Designing a minibinder against the Amycolatopsis phenylalanyl-tRNA synthetase alpha chain

This site on the phenylalanyl-tRNA synthetase alpha chain from Amycolatopsis mixes arginines and aspartates with small nonpolar patches. A binder has to cover the greasy parts without stripping water from charged groups that it cannot offer a partner.

The target sequence is: MSALPPVRRDLSIAVAAEDRAEDLGDRVRTALGEDADLVESVEIRHETPCAQLPQQALARLGAERHQKNLLVRLVLRPLDRTLSDAEANVLRDRAYAALHQGTEHQWSGSQPPQRKRGEAPGSRDSGFR

The starting design, a 90-residue helical minibinder, is: DERRLLKELLRIMRPIQRVIERIEETGRITEEDVSKLYDLKEQLLELLEKSAGEEGERSEVVAVVASLLLIVTEFIAAYRDENEEEEEED

This is the structural model for those sequences.
Amino acid sequence: MSALPPVRRDLSIAVAAEDRAEDLGDRVRTALGEDADLVESVEIRHETPCAQLPQQALARLGAERHQKNLLVRLVLRPLDRTLSDAEANVLRDRAYAALHQGTEHQWSGSQPPQRKRGEAPGSRDSGFR
Amino acid sequence: DERRLLKELLRIMRPIQRVIERIEETGRITEEDVSKLYDLKEQLLELLEKSAGEEGERSEVVAVVASLLLIVTEFIAAYRDENEEEEEED
Repeated sequence: MSALPPVRRDLSIAVAAEDRAEDLGDRVRTALGEDADLVESVEIRHETPCAQLPQQALARLGAERHQKNLLVRLVLRPLDRTLSDAEANVLRDRAYAALHQGTEHQWSGSQPPQRKRGEAPGSRDSGFR
Repeated sequence: DERRLLKELLRIMRPIQRVIERIEETGRITEEDVSKLYDLKEQLLELLEKSAGEEGERSEVVAVVASLLLIVTEFIAAYRDENEEEEEED
């Protein structure tokens, strides 16, 4: 029973057309192992058949037309302490790797826009100021 | 009416473009930017729901809306990553 506020992270992924919310939740919890207790829910916000996506979107996902694109919301609820953004982002990335069935990742560790581009974790860890 | 759906789509797209352009120019995403993008994302979801009830022209609207949802999700994710770091220019 946790009174701490939940942390939410959205993912846009490609999965098999038959995948259901229960299957996705199971995959996330399996992938997170010891941290699975933090996962309150895996919610599907919207799904779009990949056949309806433009070619650029398919390329971003590395997805095929028979798949579907899901907008998924992870709800993470810590038990004893506040979950930091850094911790939540690590869990998000692990969940993404476990769920996404496309051959390309949307943000390979960095934001697509060029202005802030650097090595995502290395550049930030090095201190850029 | 299909023309009205497209007009509504353009009305949602313009503020999204402005927010993204501002983020790209400044290199920063603010909580206000995130709040605006979440609101616009909800509007895209509502438009997608309306489009799902119509046939034909819905494919073009669905394609654009789905692409925008991907892009907005990426920008919100970047906000979360930047909040991990101390990035002060101002």

Every structure and binding verdict here comes from computation, with no experiment behind it.

The binder starts out using mostly helices 2 and 3. On helix 2, Lys41 and Glu42 form salt bridges with target Asp10 and Arg45. Helix 3 runs from Ala63, beside target Pro54, to Glu84, beside target Asp85 and Ala86. Each mutant is built on and compared with the best design so far, which I call the working design.

The first mutant combines E74T, R80F and E84R on helix 3, and it underperforms badly in silico. Beforehand, Glu74 pairs with target Arg60, Arg80 lies against target Arg9, and Glu84 rests on target Asp85 and Ala86. The mutant cannot be placed reliably on the target. Losing the salt bridge is a plausible cause, but the mutations cannot be judged separately, and all are dropped.

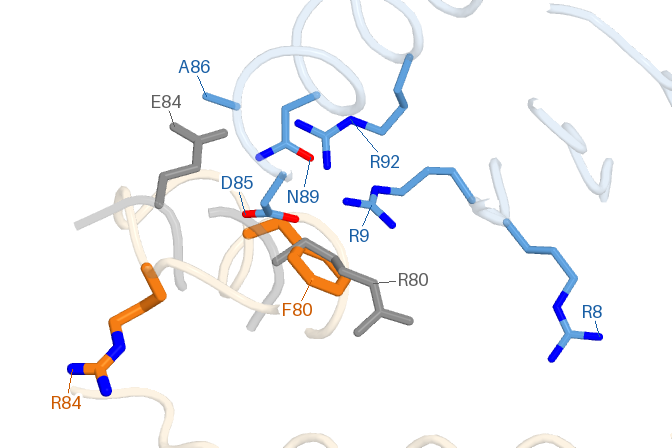
R80F and E84R, with old side chains in gray, new ones in orange, and target residues including Arg9, Asp85, Ala86 and Asn89 in blue. Each close-up shows one of several predicted models, with close polar atoms joined by dashes; some don't hold up in repeat predictions, and the text doesn't count them.

E84D alone is predicted to be harmless, with no real gain. The shorter acid still touches target Asp85 and Ala86, and in a shifted pose it hydrogen bonds to Asn89. It also brings its negative charge close to that of Asp85, which may cancel the benefit. The binder keeps Glu84.

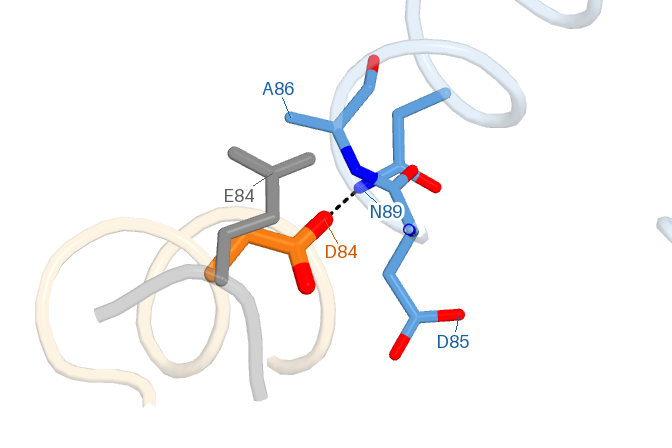
E84D beside target Asp85, Ala86 and Asn89.

With E25K, L70Y and F75W, the modelled interaction gets far weaker. Glu25 on helix 1 and Phe75 on helix 3 have no lasting target contact to lose, whereas Leu70 sits on target Ala57 and Leu61. Tyrosine may be too large or polar for that patch, though with several mutations and no trustworthy pose this is a guess. The starting design stays.

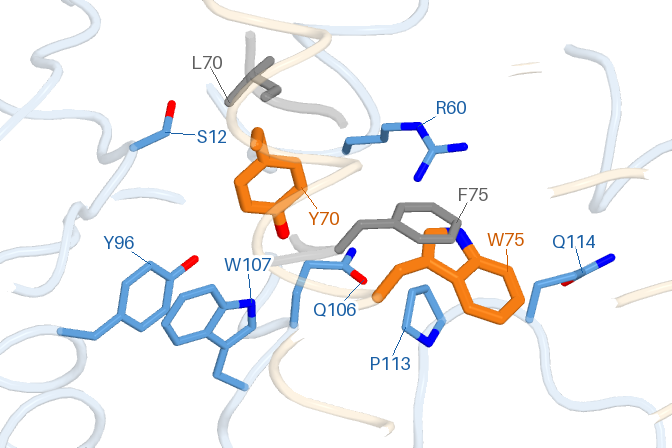
L70Y and F75W, with target residues including Ser12, Arg60, Gln106 and Trp107.

S67L, on helix 3, outperforms the starting design in silico. Serine only grazes target Pro54 and Ala57, while leucine settles against both and against Gln56. The binder shifts, bringing its Ile71 onto target Arg60 and taking its Glu84 off target Asp85. The likely gain is burial of nonpolar surface that serine is too small to cover. This mutant becomes the working design.

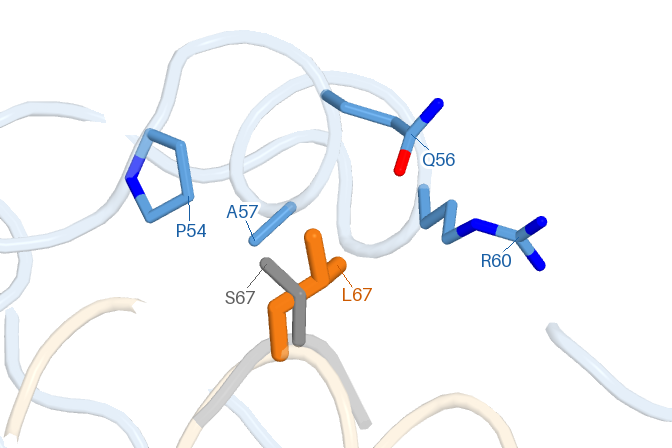
S67L with target Pro54, Gln56, Ala57 and Arg60.

For E42I with A66L, the predicted effect is strongly negative. In the working design, Glu42 on helix 2 pairs with target Arg45 and Arg73, and Ala66 on helix 3 fits against target Thr48. Isoleucine cannot balance those arginines, and leucine may crowd a space suited to a methyl group. Either could explain why no dependable complex emerges, and neither is kept.

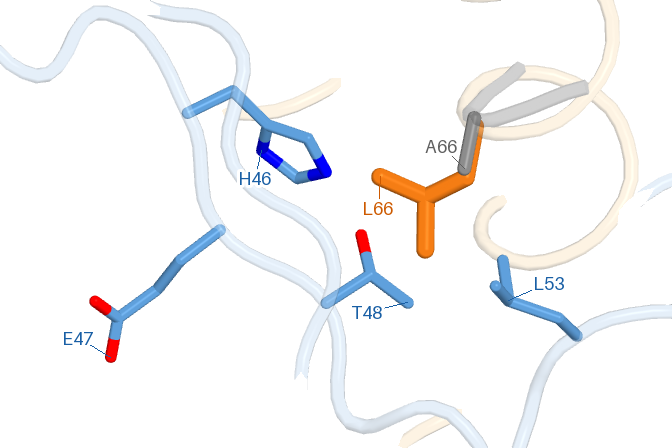
A66L laid onto the earlier design's pose, with target His46, Glu47, Thr48 and Leu53.

A63P leaves the modelled interaction about where it was. Alanine, early in helix 3, brushes target Gln52 and Pro54, and proline rests more fully on Pro54. Proline is often tolerated near the start of a helix, but the closer contact earns nothing here, so Ala63 remains.

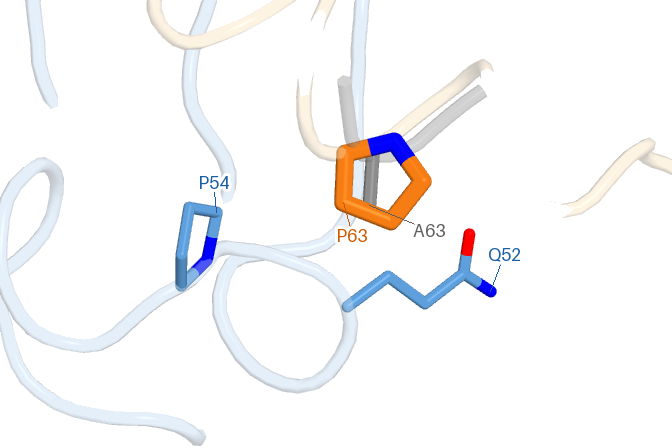
A63P near target Gln52 and Pro54.

R80H, toward the far end of helix 3, is predicted to be helpful. Arginine there lies against target Arg9, putting like charges side by side. Histidine keeps that packing while being mostly neutral, so relief of repulsion is a reasonable explanation. A backbone hydrogen bond to target Asn89, seen in the starting design, also returns. His80 joins Leu67 in the working design.

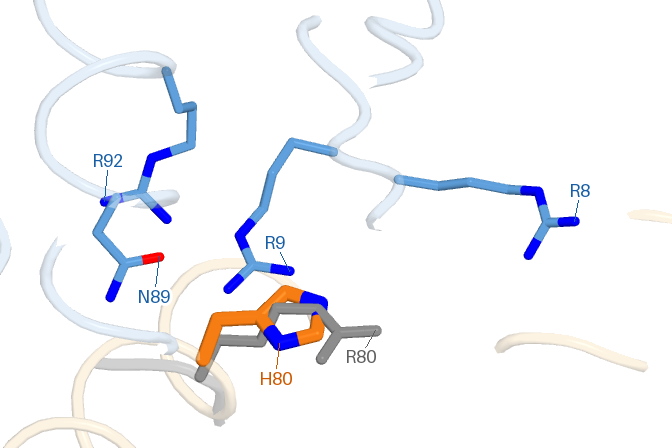
R80H among target Arg8, Arg9, Asn89 and Arg92.

Making K41N, L67R and E84M together is predicted to be very harmful. The mutations remove the lysine that pairs with target Asp10, the leucine covering target Pro54 and Ala57, and the glutamate now hydrogen bonded to target Asn89. I would suspect the new arginine, a positive charge on a nonpolar patch near target Arg60, but there is no credible pose to check. The set is discarded.

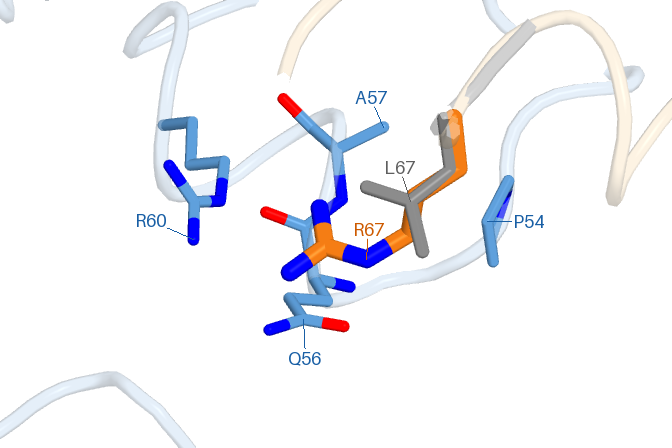
L67R laid onto the earlier design's pose, with target Pro54, Gln56, Ala57 and Arg60.

E74L makes the modelled interaction weaker. Glu74, midway along helix 3, forms a salt bridge with target Arg60 and a hydrogen bond with Gln106. Leucine can do neither and hardly reaches target Arg60 and Gly109. Binder Ile71 and Ala77 also lose their packing on target Arg60 and Trp107, respectively. The acid seems to anchor this stretch, and it stays.

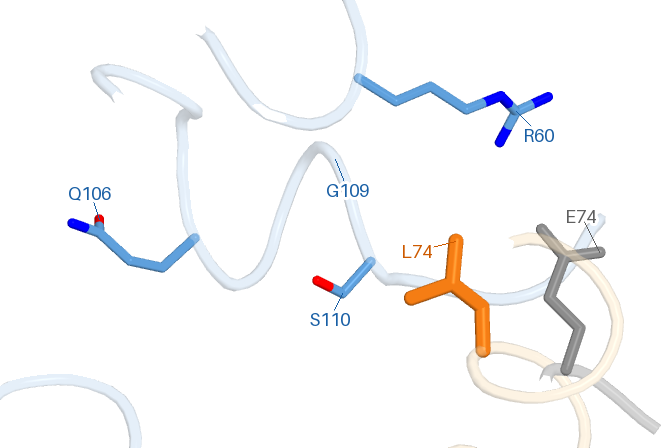
E74L with target Arg60, Gln106, Gly109 and Ser110.

A63N underperforms the working design in silico. Like alanine, asparagine only skims target Gln52 and Pro54. Elsewhere, binder Ala66 comes off target Thr48, while Glu74 gains packing on target Arg60. A polar amide may sit less comfortably here than alanine or proline, but the local contacts do not explain the loss. Ala63 is retained.

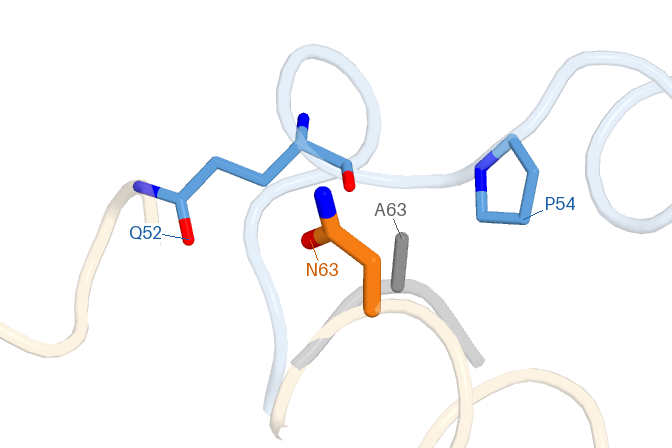
A63N near target Gln52 and Pro54.

The predicted effect of L5T, F75Y and A78R together is positive. Position 5 on helix 1 and position 75 on helix 3 make no consistent target contact before or after, and Arg78 just reaches target Trp107, which alanine did not. These contacts do not account for the improvement, and no single mutation can take the credit. All three enter the working design.

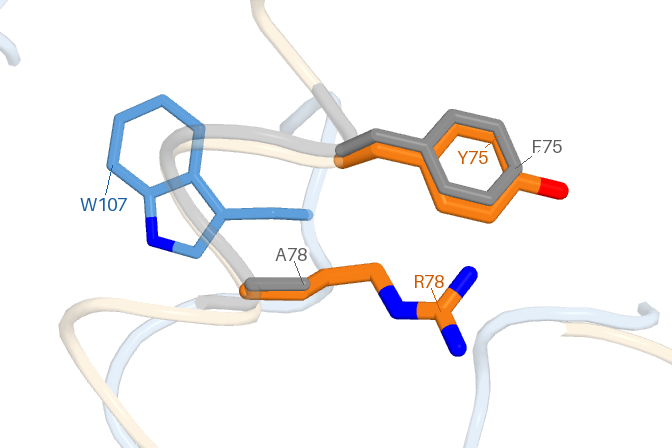
A78R and F75Y with target Trp107.

L69Y, on helix 3, is predicted to be harmful. Leucine lies on target His46, whereas tyrosine moves to target Leu71 and the pose shifts. Binder Leu45 loses target His46 and Leu71, Ala66 loses target Thr48, and Lys41 ends up near the like charge of target Arg73. A hydrogen bond from Glu74 to target Gln106 apparently cannot compensate. The ring probably displaces its neighbours, and Leu69 is kept.

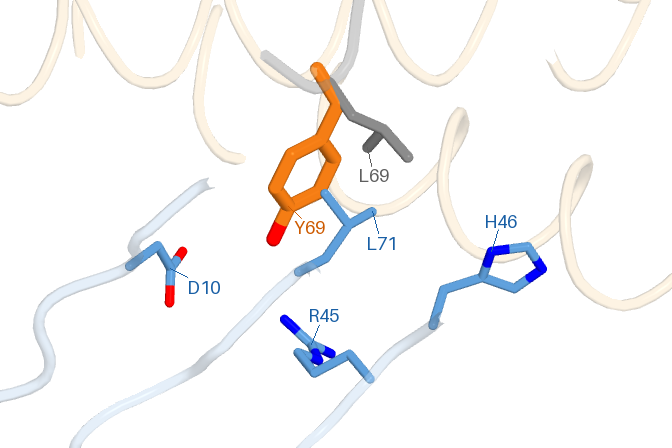
L69Y with target Asp10, Arg45, His46 and Leu71.

The mutant carrying E25Q, Y38F and L67I underperforms in silico. Position 25 stays out of the interface, and isoleucine touches target Pro54, Gln56 and Ala57 just as leucine does. Phe38 loses the faint contacts that Tyr38 makes from helix 2 to target Arg8, Asp10 and Arg73, and binder Lys41 again approaches Arg73. The missing hydroxyl or isoleucine's lower helix propensity could be responsible, but they are not tested apart. Nothing carries forward.

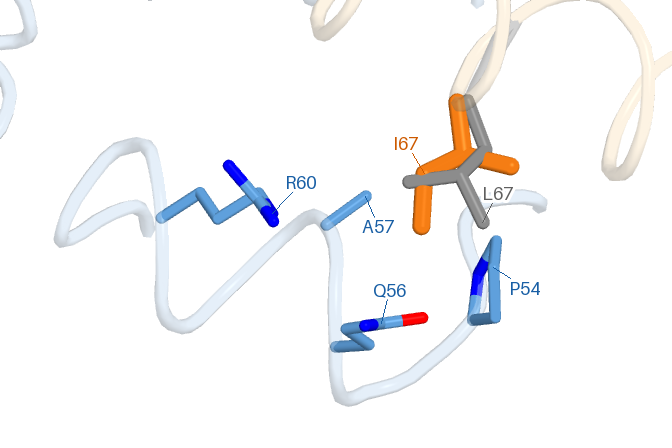
L67I with target Pro54, Gln56, Ala57 and Arg60.

E84M on its own has an essentially neutral predicted effect. Methionine trades the hydrogen bond to target Asn89 for packing across Asp85, Ala86 and Asn89, while binder Asn83 loses its hydrogen bond to Asp85. This suggests that E84M alone does not explain the earlier result with K41N and L67R. Glu84 stays.

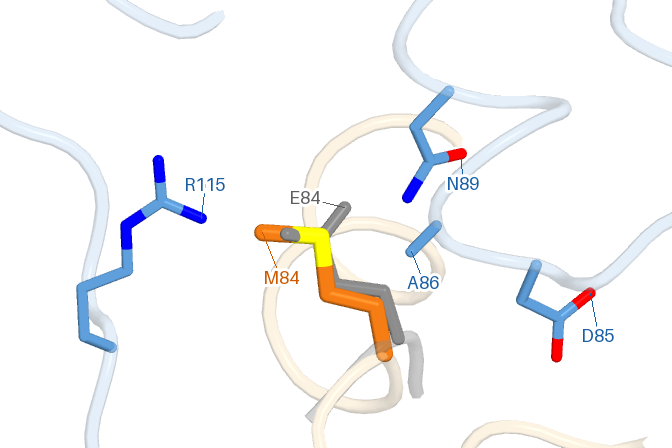
E84M with target Asp85, Ala86, Asn89 and Arg115.

E25A is predicted to be harmless and no more than that. Neither side chain holds a contact with the target from this spot on helix 1, which fits the lack of change. The mutation is not adopted.

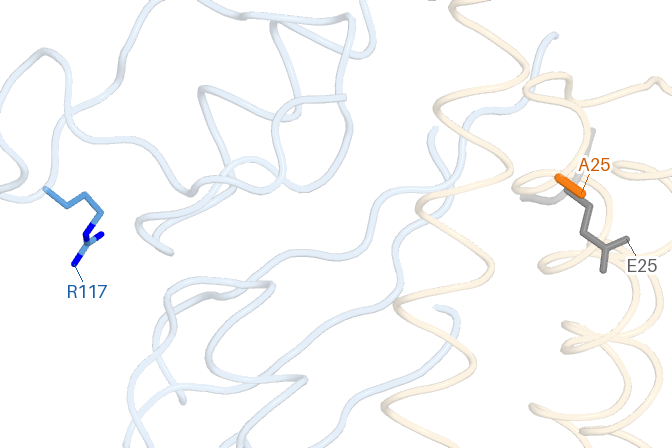
E25A with target Arg117.

L67Y performs about as well as the working design in silico. Tyrosine covers target Pro54, Gln56 and Ala57 and extends to Arg60, but binder Leu45 loses its packing on target Arg45 and Asn83 its hydrogen bond to target Asp85. There seems to be room for a ring here, with gains and losses balancing. Leu67 remains.

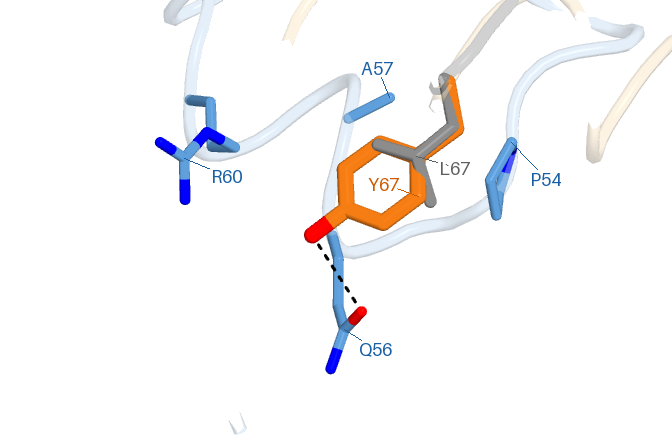
L67Y with target Pro54, Gln56, Ala57 and Arg60.

With K41Q and A77N, the modelled interaction gets stronger. Lys41 pairs with target Asp10, but in several models it also sits near the positive Arg73. Glutamine, a neutral donor and acceptor, hydrogen bonds to both and still leans on target Leu71. On helix 3, Ala77 touches target Trp107 and has a backbone hydrogen bond to Arg92. Asparagine keeps the Trp107 contact and hydrogen bonds to Arg92 and to the backbone of target Asp10. Both amides look well matched to this mixed polar surface, although their shares of the gain are unknown. Both are kept.

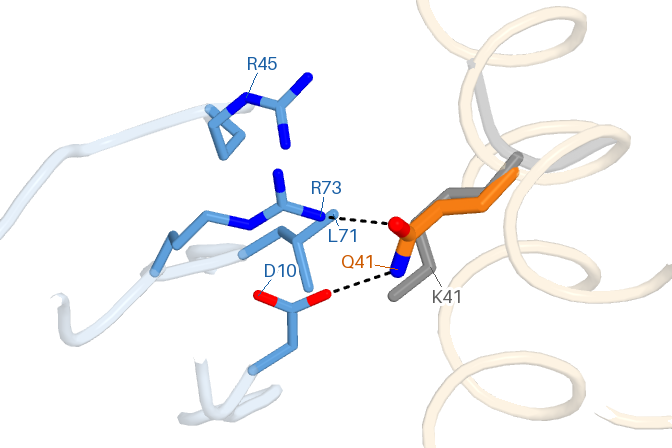
K41Q with target Asp10, Arg45, Leu71 and Arg73.

That mutant is the best design overall. It carries L5T, K41Q, S67L, F75Y, A77N, A78R and R80H, has a confidently predicted interface, and far outperforms the start in silico.

Its sequence is: DERRTLKELLRIMRPIQRVIERIEETGRITEEDVSKLYDLQEQLLELLEKSAGEEGERSEVVAVVALLLLIVTEYINRYHDENEEEEEED

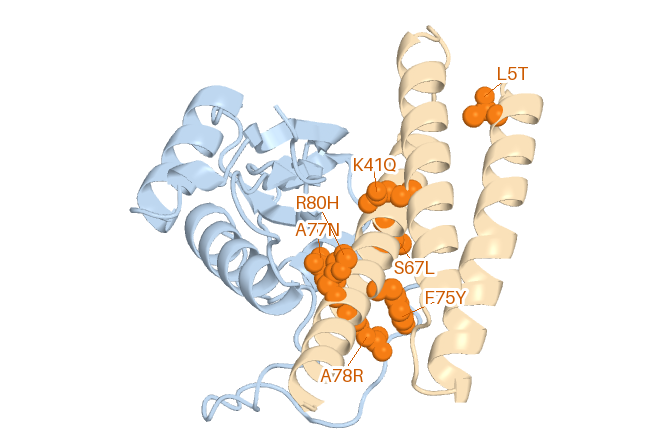
The whole final complex, with the target in pale blue, the binder in pale orange, and side chains that differ from the start as orange spheres.

For this target, the predictions favor a nonpolar patch bordered by well-matched polar groups. Binder Leu67 and Leu70 cover the region around target Pro54, Ala57 and Leu61, while Leu45, Leu48 and Leu69 gather around target His46. Position 67 does well with a sizeable hydrophobic side chain, leucine or tyrosine. Position 69 prefers leucine to tyrosine, and position 63 prefers alanine or proline to asparagine. Enlarging Ala66 or Leu70 looks risky, though that evidence comes only from combined mutations.

Around that patch, the favored design sets acids against arginines: binder Glu74 with target Arg60, Glu42 with target Arg45 and Arg73, and Asp81 with target Arg92. Of these, only Glu74 is tested alone. Where the target's opposite charges lie close together, the models favor the amides Gln41 and Asn77, taken as a pair, and beside target Arg9 they favor histidine over arginine at position 80. Binder positions 25 and 84 tolerate the single substitutions tried. What the predictions discourage is removing a paired acid, facing a target arginine with a positive charge, and adding bulk where the helices already fit closely against the target.